Engineer: The target is an HTH tetR-type domain-containing protein: MGRTSDAKEKILAAARSLIEARGYSALGVAEICTAAGVPKGSFYHFFDSKESLALAVVDEHWAAQKRDWTRVLEGDAAPLDRLRQLFEQTEAAQHTAQQGCGTVSGCLFGNLTLELSNQTEAVRARLQEIFEAQIDMVESVVAEARERGDATVTDTREAARAVVAQLEGQVLFAKLYNNTGRLSPLWHNCRALLGATAA

The starting nanobody is: QVQLVESGGGLVQAGGSLRLSCAASGSISNFYFMGWYRQAPGKQRELVAAINRAGIINYADSVKGRFTISRDNAKNTVYLQMNSLKPGDTAVYYCNLVKLTDVPAEHYWGQGTQVTVSS

Analyst: Every structure and every shift in binding here comes from prediction, not measurement.

Engineer: Numbering sequentially along each chain, if I introduce N58L in the binder's CDR2, does binding go down?

Analyst: Yes, predicted binding drops sharply. Binder N58 hydrogen-bonds to the backbone of target Q99 and rests against target C101 and G102. With leucine, the binder has no reliable placement. Leucine is similar in size but has no amide, so the lost bond is a plausible cause. N58 stays.

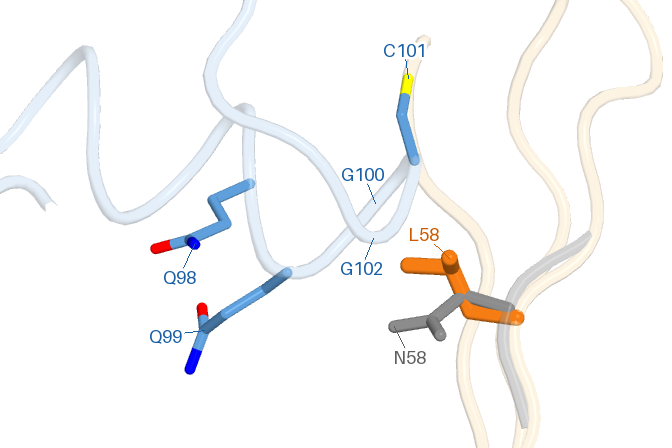
N58L is overlaid on the baseline pose, with the old side chain gray, the new one orange and target Q98 through G102 blue. Dashes in these pictures mark polar contacts in a single prediction; only those that persist from model to model count as bonds in the text.

Engineer: Would the F33L variant, in CDR1, outcompete the baseline for the target?

Analyst: No, it is predicted to lose badly. Binder F33 lies against target T96, Q99 and G100, whereas the leucine variant finds no convincing pose. Glycine leaves the target's backbone exposed, and a flat ring may cover it better than a smaller, branched side chain.

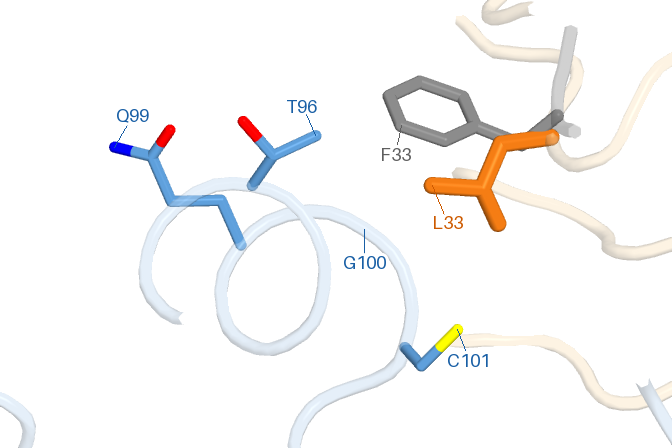
F33L is shown with target T96, Q99, G100 and C101.

Engineer: What is your verdict on A50M with V103I: a help, a hindrance, or neither?

Analyst: A large hindrance to predicted binding. In CDR2, A50 only grazes target Q99 and G100. In CDR3, V103 meets target D68 and Q89, and its backbone hydrogen-bonds to D68 and R71. The variant cannot be placed with confidence. Both side chains grow, so crowding is possible, but neither change can be blamed alone.

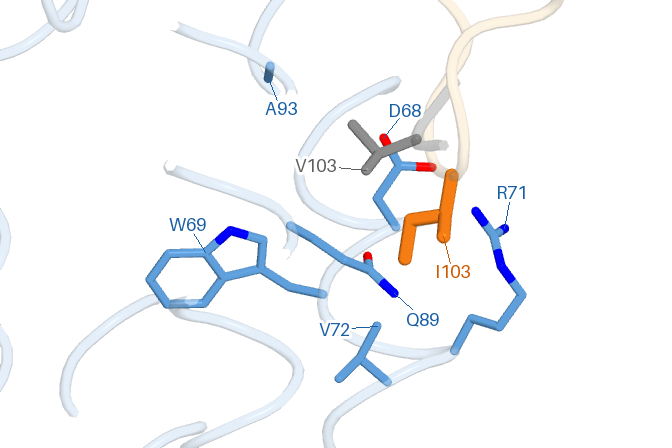
V103I is overlaid on the baseline pose near target D68, R71, Q89 and A93.

Engineer: So if I introduce F33N, does binding go down?

Analyst: Yes, it is expected to fall steeply. The ring that covers target T96, Q99 and G100 gives way to a small polar amide, and no dependable pose emerges. Asparagine probably offers too little surface for this patch.

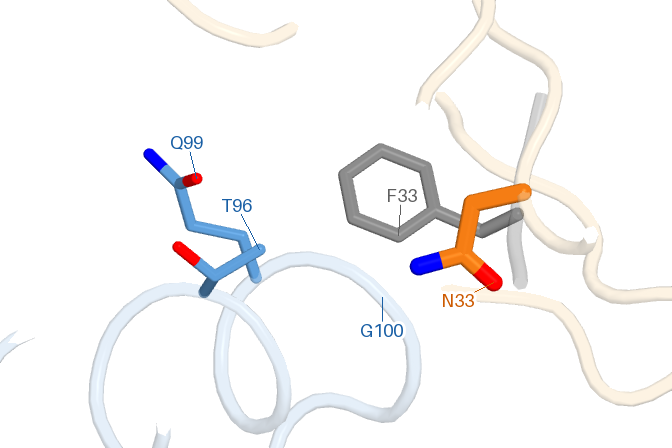
F33N is overlaid on the baseline pose beside target T96, Q99 and G100.

Engineer: Would T101I, in CDR3, outcompete the baseline?

Analyst: Yes, by prediction it would, and it becomes the baseline. Threonine skims target A64 and D68, while isoleucine skims A64 and R67. Elsewhere, binder S29 gains a hydrogen bond to target D6 and contact with E9, and binder N52 meets target C101. Binder F33 loses target Q99, while binder R53 loses its bond to the target's A13 backbone but escapes the like charge of R16. The faint local contacts don't explain the gain.

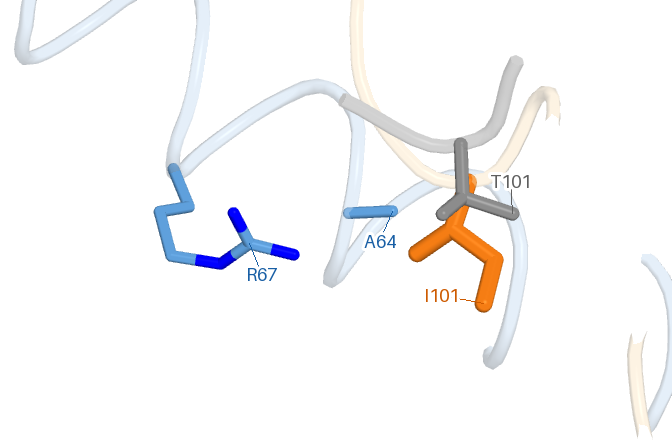
T101I is shown with target A64 and R67.

Engineer: How do you judge V103I with P104F: help, hindrance, or neither?

Analyst: A predicted help, and both changes join the baseline. Binder P104 touches only target Q89, whereas phenylalanine spreads across D68, R71, V72 and Q89. At binder position 103, isoleucine keeps target Q89 and trades packing against A93 for D68 and T90; the backbone bond to D68 survives, but that to R71 goes. Binder R53 bonds to target A13 and S17 again, back near R16, and the recent contacts of binder S29 and N52 vanish. Broader coverage of the target's helices may explain the gain, though neither change is isolated.

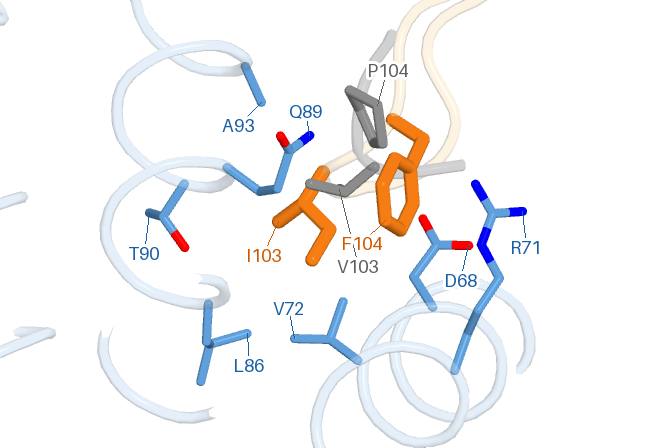
V103I and P104F are shown with target D68, R71, V72, Q89 and T90.

Engineer: If I introduce I101T, restoring threonine, does binding go down?

Analyst: No, predicted binding goes up, making this the baseline. Binder I101 leans on target A64, whereas threonine now hydrogen-bonds to target D68. The preference has reversed, perhaps because the loop carrying I103 and F104 positions the hydroxyl for a bond that it doesn't make in the starting design.

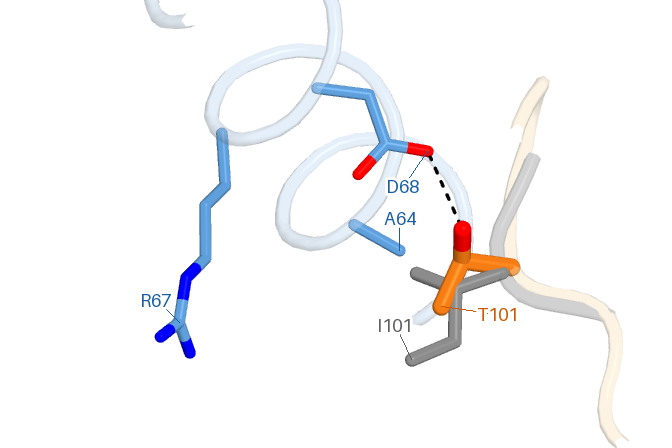
I101T is shown with target A64, R67 and D68.

Engineer: Would a variant with T101V and D102L outcompete the baseline?

Analyst: No, it is expected to lose by a wide margin. Valine lacks the hydroxyl that bonds to target D68 and only brushes A64 and D68. Binder D102 hydrogen-bonds to target H61, Q65 and W69, and through its backbone to D68; leucine merely rests against H61 and Q65. Binder R53 also loses its bond to target S17, and binder I103 its contact with target T90. This polar network seems worth the like charge between binder D102 and target D68, though the two changes cannot be separated.

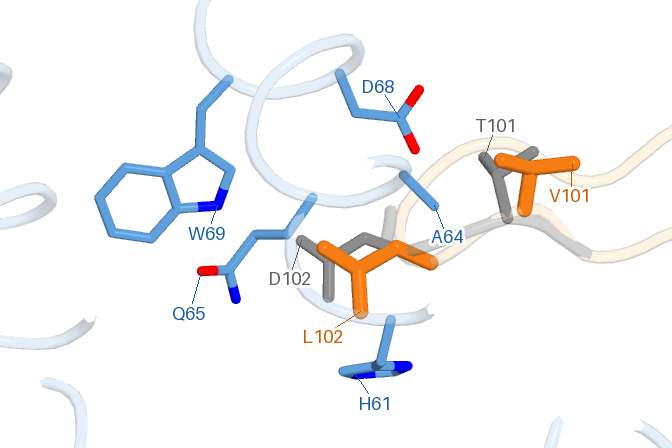
T101V and D102L are shown with target H61, A64, Q65, D68 and W69.

Engineer: Could you give me your verdict on F33Q?

Analyst: A major hindrance in the predictions. Glutamine makes only glancing contact with target T96, A97 and G100, where phenylalanine sits firmly against T96, Q99 and G100. A longer, flexible amide apparently cannot replace the ring's flat face either.

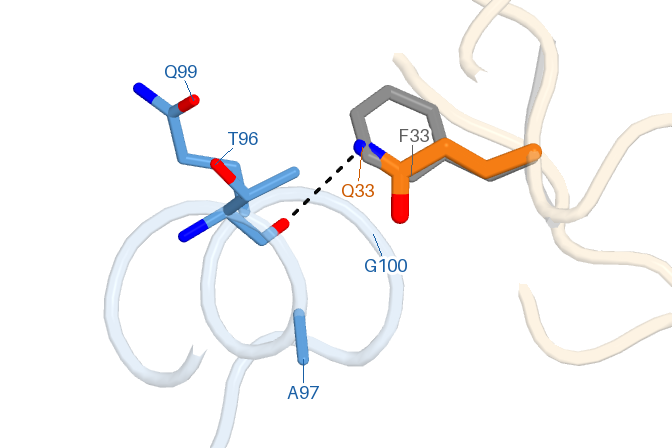
F33Q is shown with target T96, A97, Q99 and G100.

Engineer: If I introduce F33K and I56P together, does binding go down?

Analyst: Yes, computed binding drops heavily, with no trustworthy pose. Lysine puts a flexible, charged chain where the ring covers target T96, Q99 and G100. Binder I56, in CDR2, lightly touches target S17, L18, A21 and G100, and proline could distort the backbone there. The other F33 variants make lysine a suspect, but proline's share is unknown.

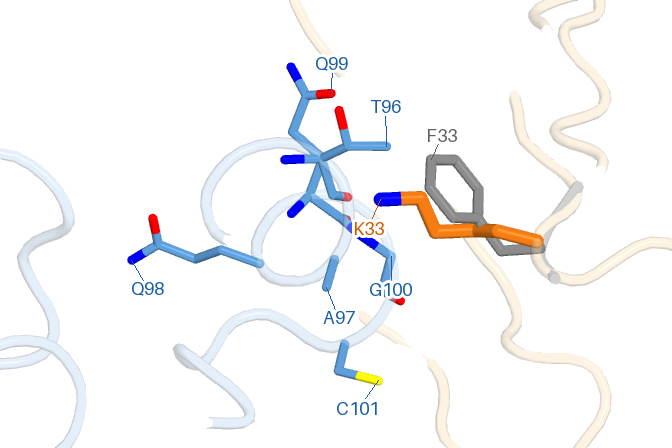
F33K is overlaid on the baseline pose beside target T96 through C101.

Engineer: Would N58R outcompete the baseline for the target?

Analyst: No, it is predicted to lose. Arginine keeps the hydrogen bond to the target's Q99 backbone and the contact with G102, but gives up C101. Target Q99 also loses its packing with binder F33 and its hydrogen bond with the binder's framework residue Y37. The longer side chain may unsettle its neighbours, so keeping the backbone bond seems insufficient.

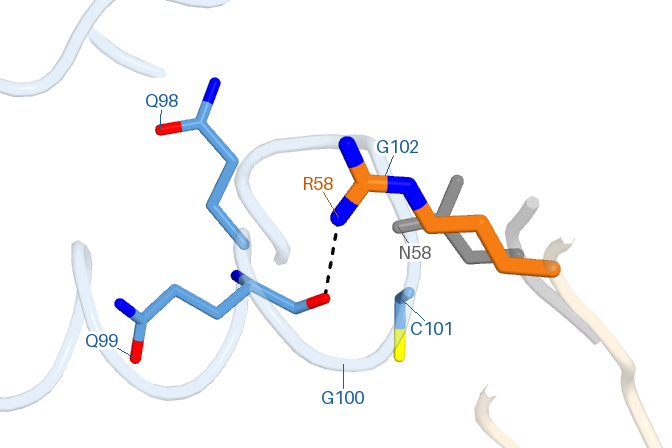
N58R is shown with target Q98 through G102.

Engineer: Is R53E with I103V a help, a hindrance, or neither?

Analyst: A hindrance to modelled binding. In CDR2, glutamate gains a salt bridge to target R16, still touches A13 and bonds to S17, but loses arginine's bond to the A13 backbone. Valine keeps packing against target D68 and T90, yet loses Q89 and the backbone bond to D68. Either change could be responsible, and a new salt bridge doesn't guarantee a net gain.

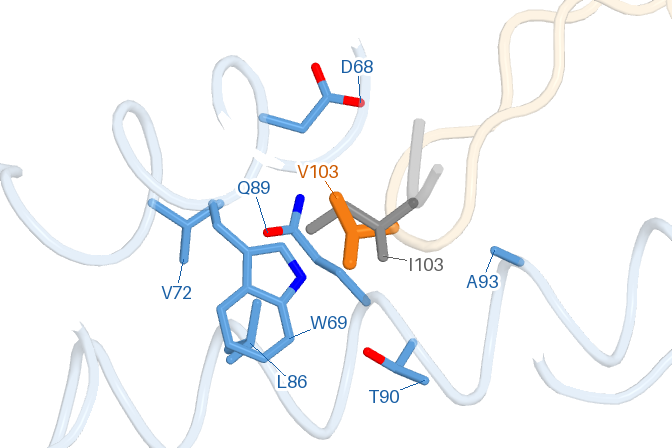
I103V is shown with target D68, W69, V72, L86, Q89 and T90.

Engineer: So if I introduce L100Y in CDR3, does binding go down?

Analyst: Yes, it drops in the prediction. Leucine and tyrosine both sit against target A93 and A97, so the larger ring gains no partner, while binder F33 loses contact with target Q99. The extra bulk may disturb the fit along this helix.

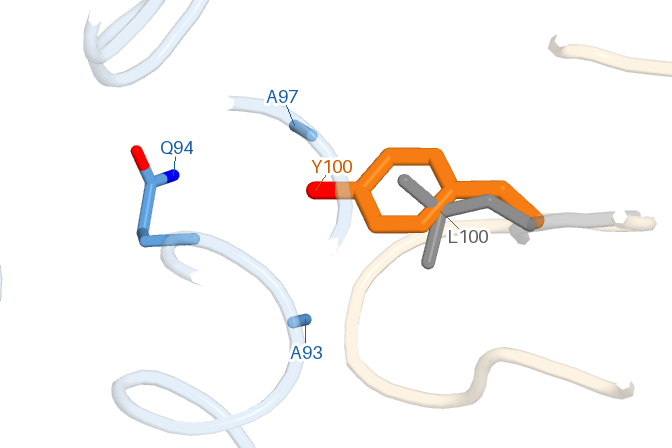
L100Y is shown with target A93, Q94 and A97.

Engineer: Would F33W with N52L outcompete the baseline?

Analyst: No, it is predicted to fall far behind. Tryptophan keeps target G100 but loses T96 and Q99. In CDR2, N52 grazes target S17 and C101, and leucine settles against C101. Hydrogen bonds from binder Y37 to target Q99 and from binder R53 to target S17 disappear. The bigger ring may fit poorly, although N52L could contribute.

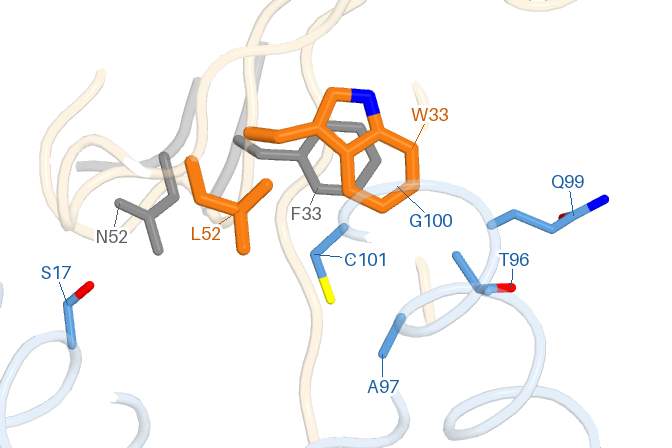
F33W and N52L are shown with target S17, T96, Q99, G100 and C101.

Engineer: And your verdict on A54L, in CDR2?

Analyst: Neither help nor hindrance, really: predicted binding is about the same. Alanine and leucine both lie against target S17 and L18. There seems to be room for a larger side chain but no reward for it, so the baseline keeps alanine.

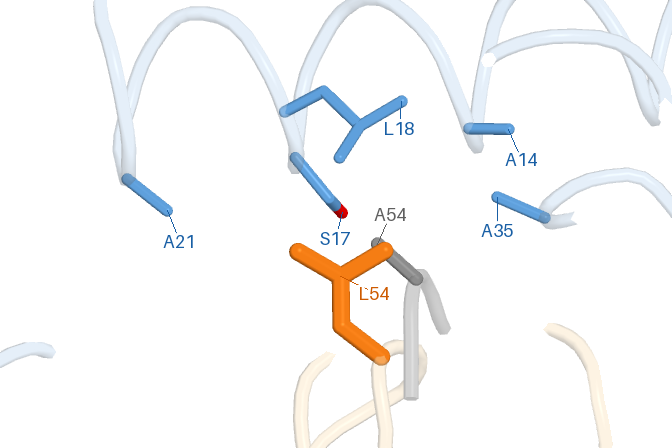
A54L is shown with target A14, S17, L18, A21 and A35.

Engineer: If I introduce N52L with T101A, does binding go down?

Analyst: Yes, predicted binding falls sharply, and the pose becomes uncertain. Alanine removes the hydroxyl that bonds to target D68, while leucine replaces a polar group near target S17 and C101. Both variants containing N52L fare badly, but each carries another change, so the cause stays unresolved.

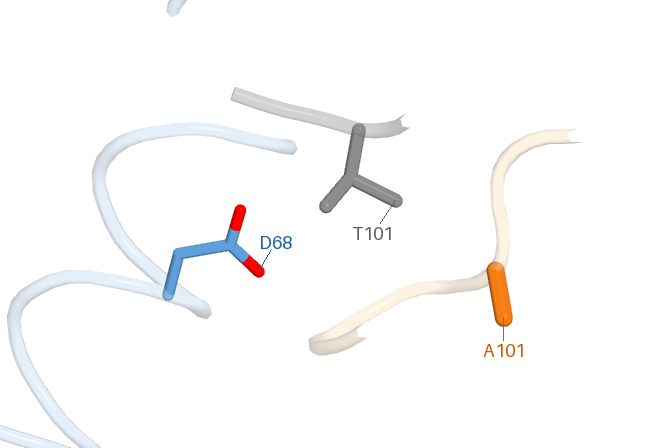
T101A is overlaid on the baseline pose beside target D68.

Engineer: Which design comes out best overall?

Analyst: The one carrying V103I and P104F, with T101 restored. Its predicted binding is far better than the start's, and its modelled interface is confident: QVQLVESGGGLVQAGGSLRLSCAASGSISNFYFMGWYRQAPGKQRELVAAINRAGIINYADSVKGRFTISRDNAKNTVYLQMNSLKPGDTAVYYCNLVKLTDIFAEHYWGQGTQVTVSS

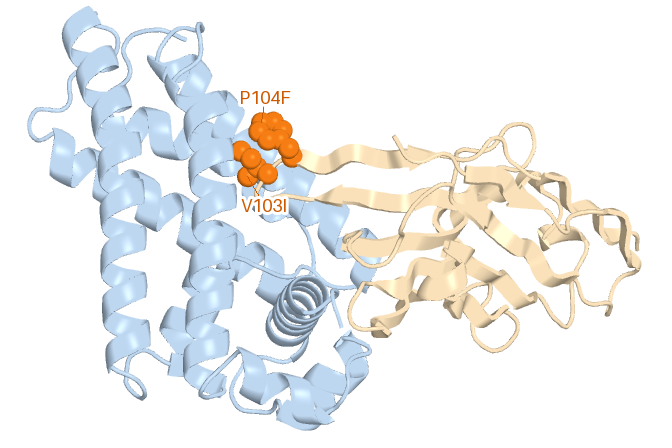
The whole complex shows the target in pale blue and the binder in pale orange, with the V103I and P104F side chains as orange spheres.

Engineer: What does this target want from a binder?

Analyst: The predictions favor a CDR3 that combines hydrophobic packing with hydrogen bonds. Binder I103 and F104 together cover target D68, R71, V72, Q89 and T90. Alongside that pair, they favor a hydroxyl at binder 101 for target D68, and keeping aspartate at binder 102 for target H61, Q65 and W69.

Along target A93 through G102, they favor phenylalanine at binder 33, a compact amide at 58 and leucine at 100, supported by framework Y37 and L47. Binder Y32 and R53 add hydrogen bonds to target E20, A13 and S17, while binder 54 accepts alanine or leucine.

They argue against replacing binder F33, adding bulk at 58 or 100, and stripping the polar groups from 58 or from 101 and 102 together.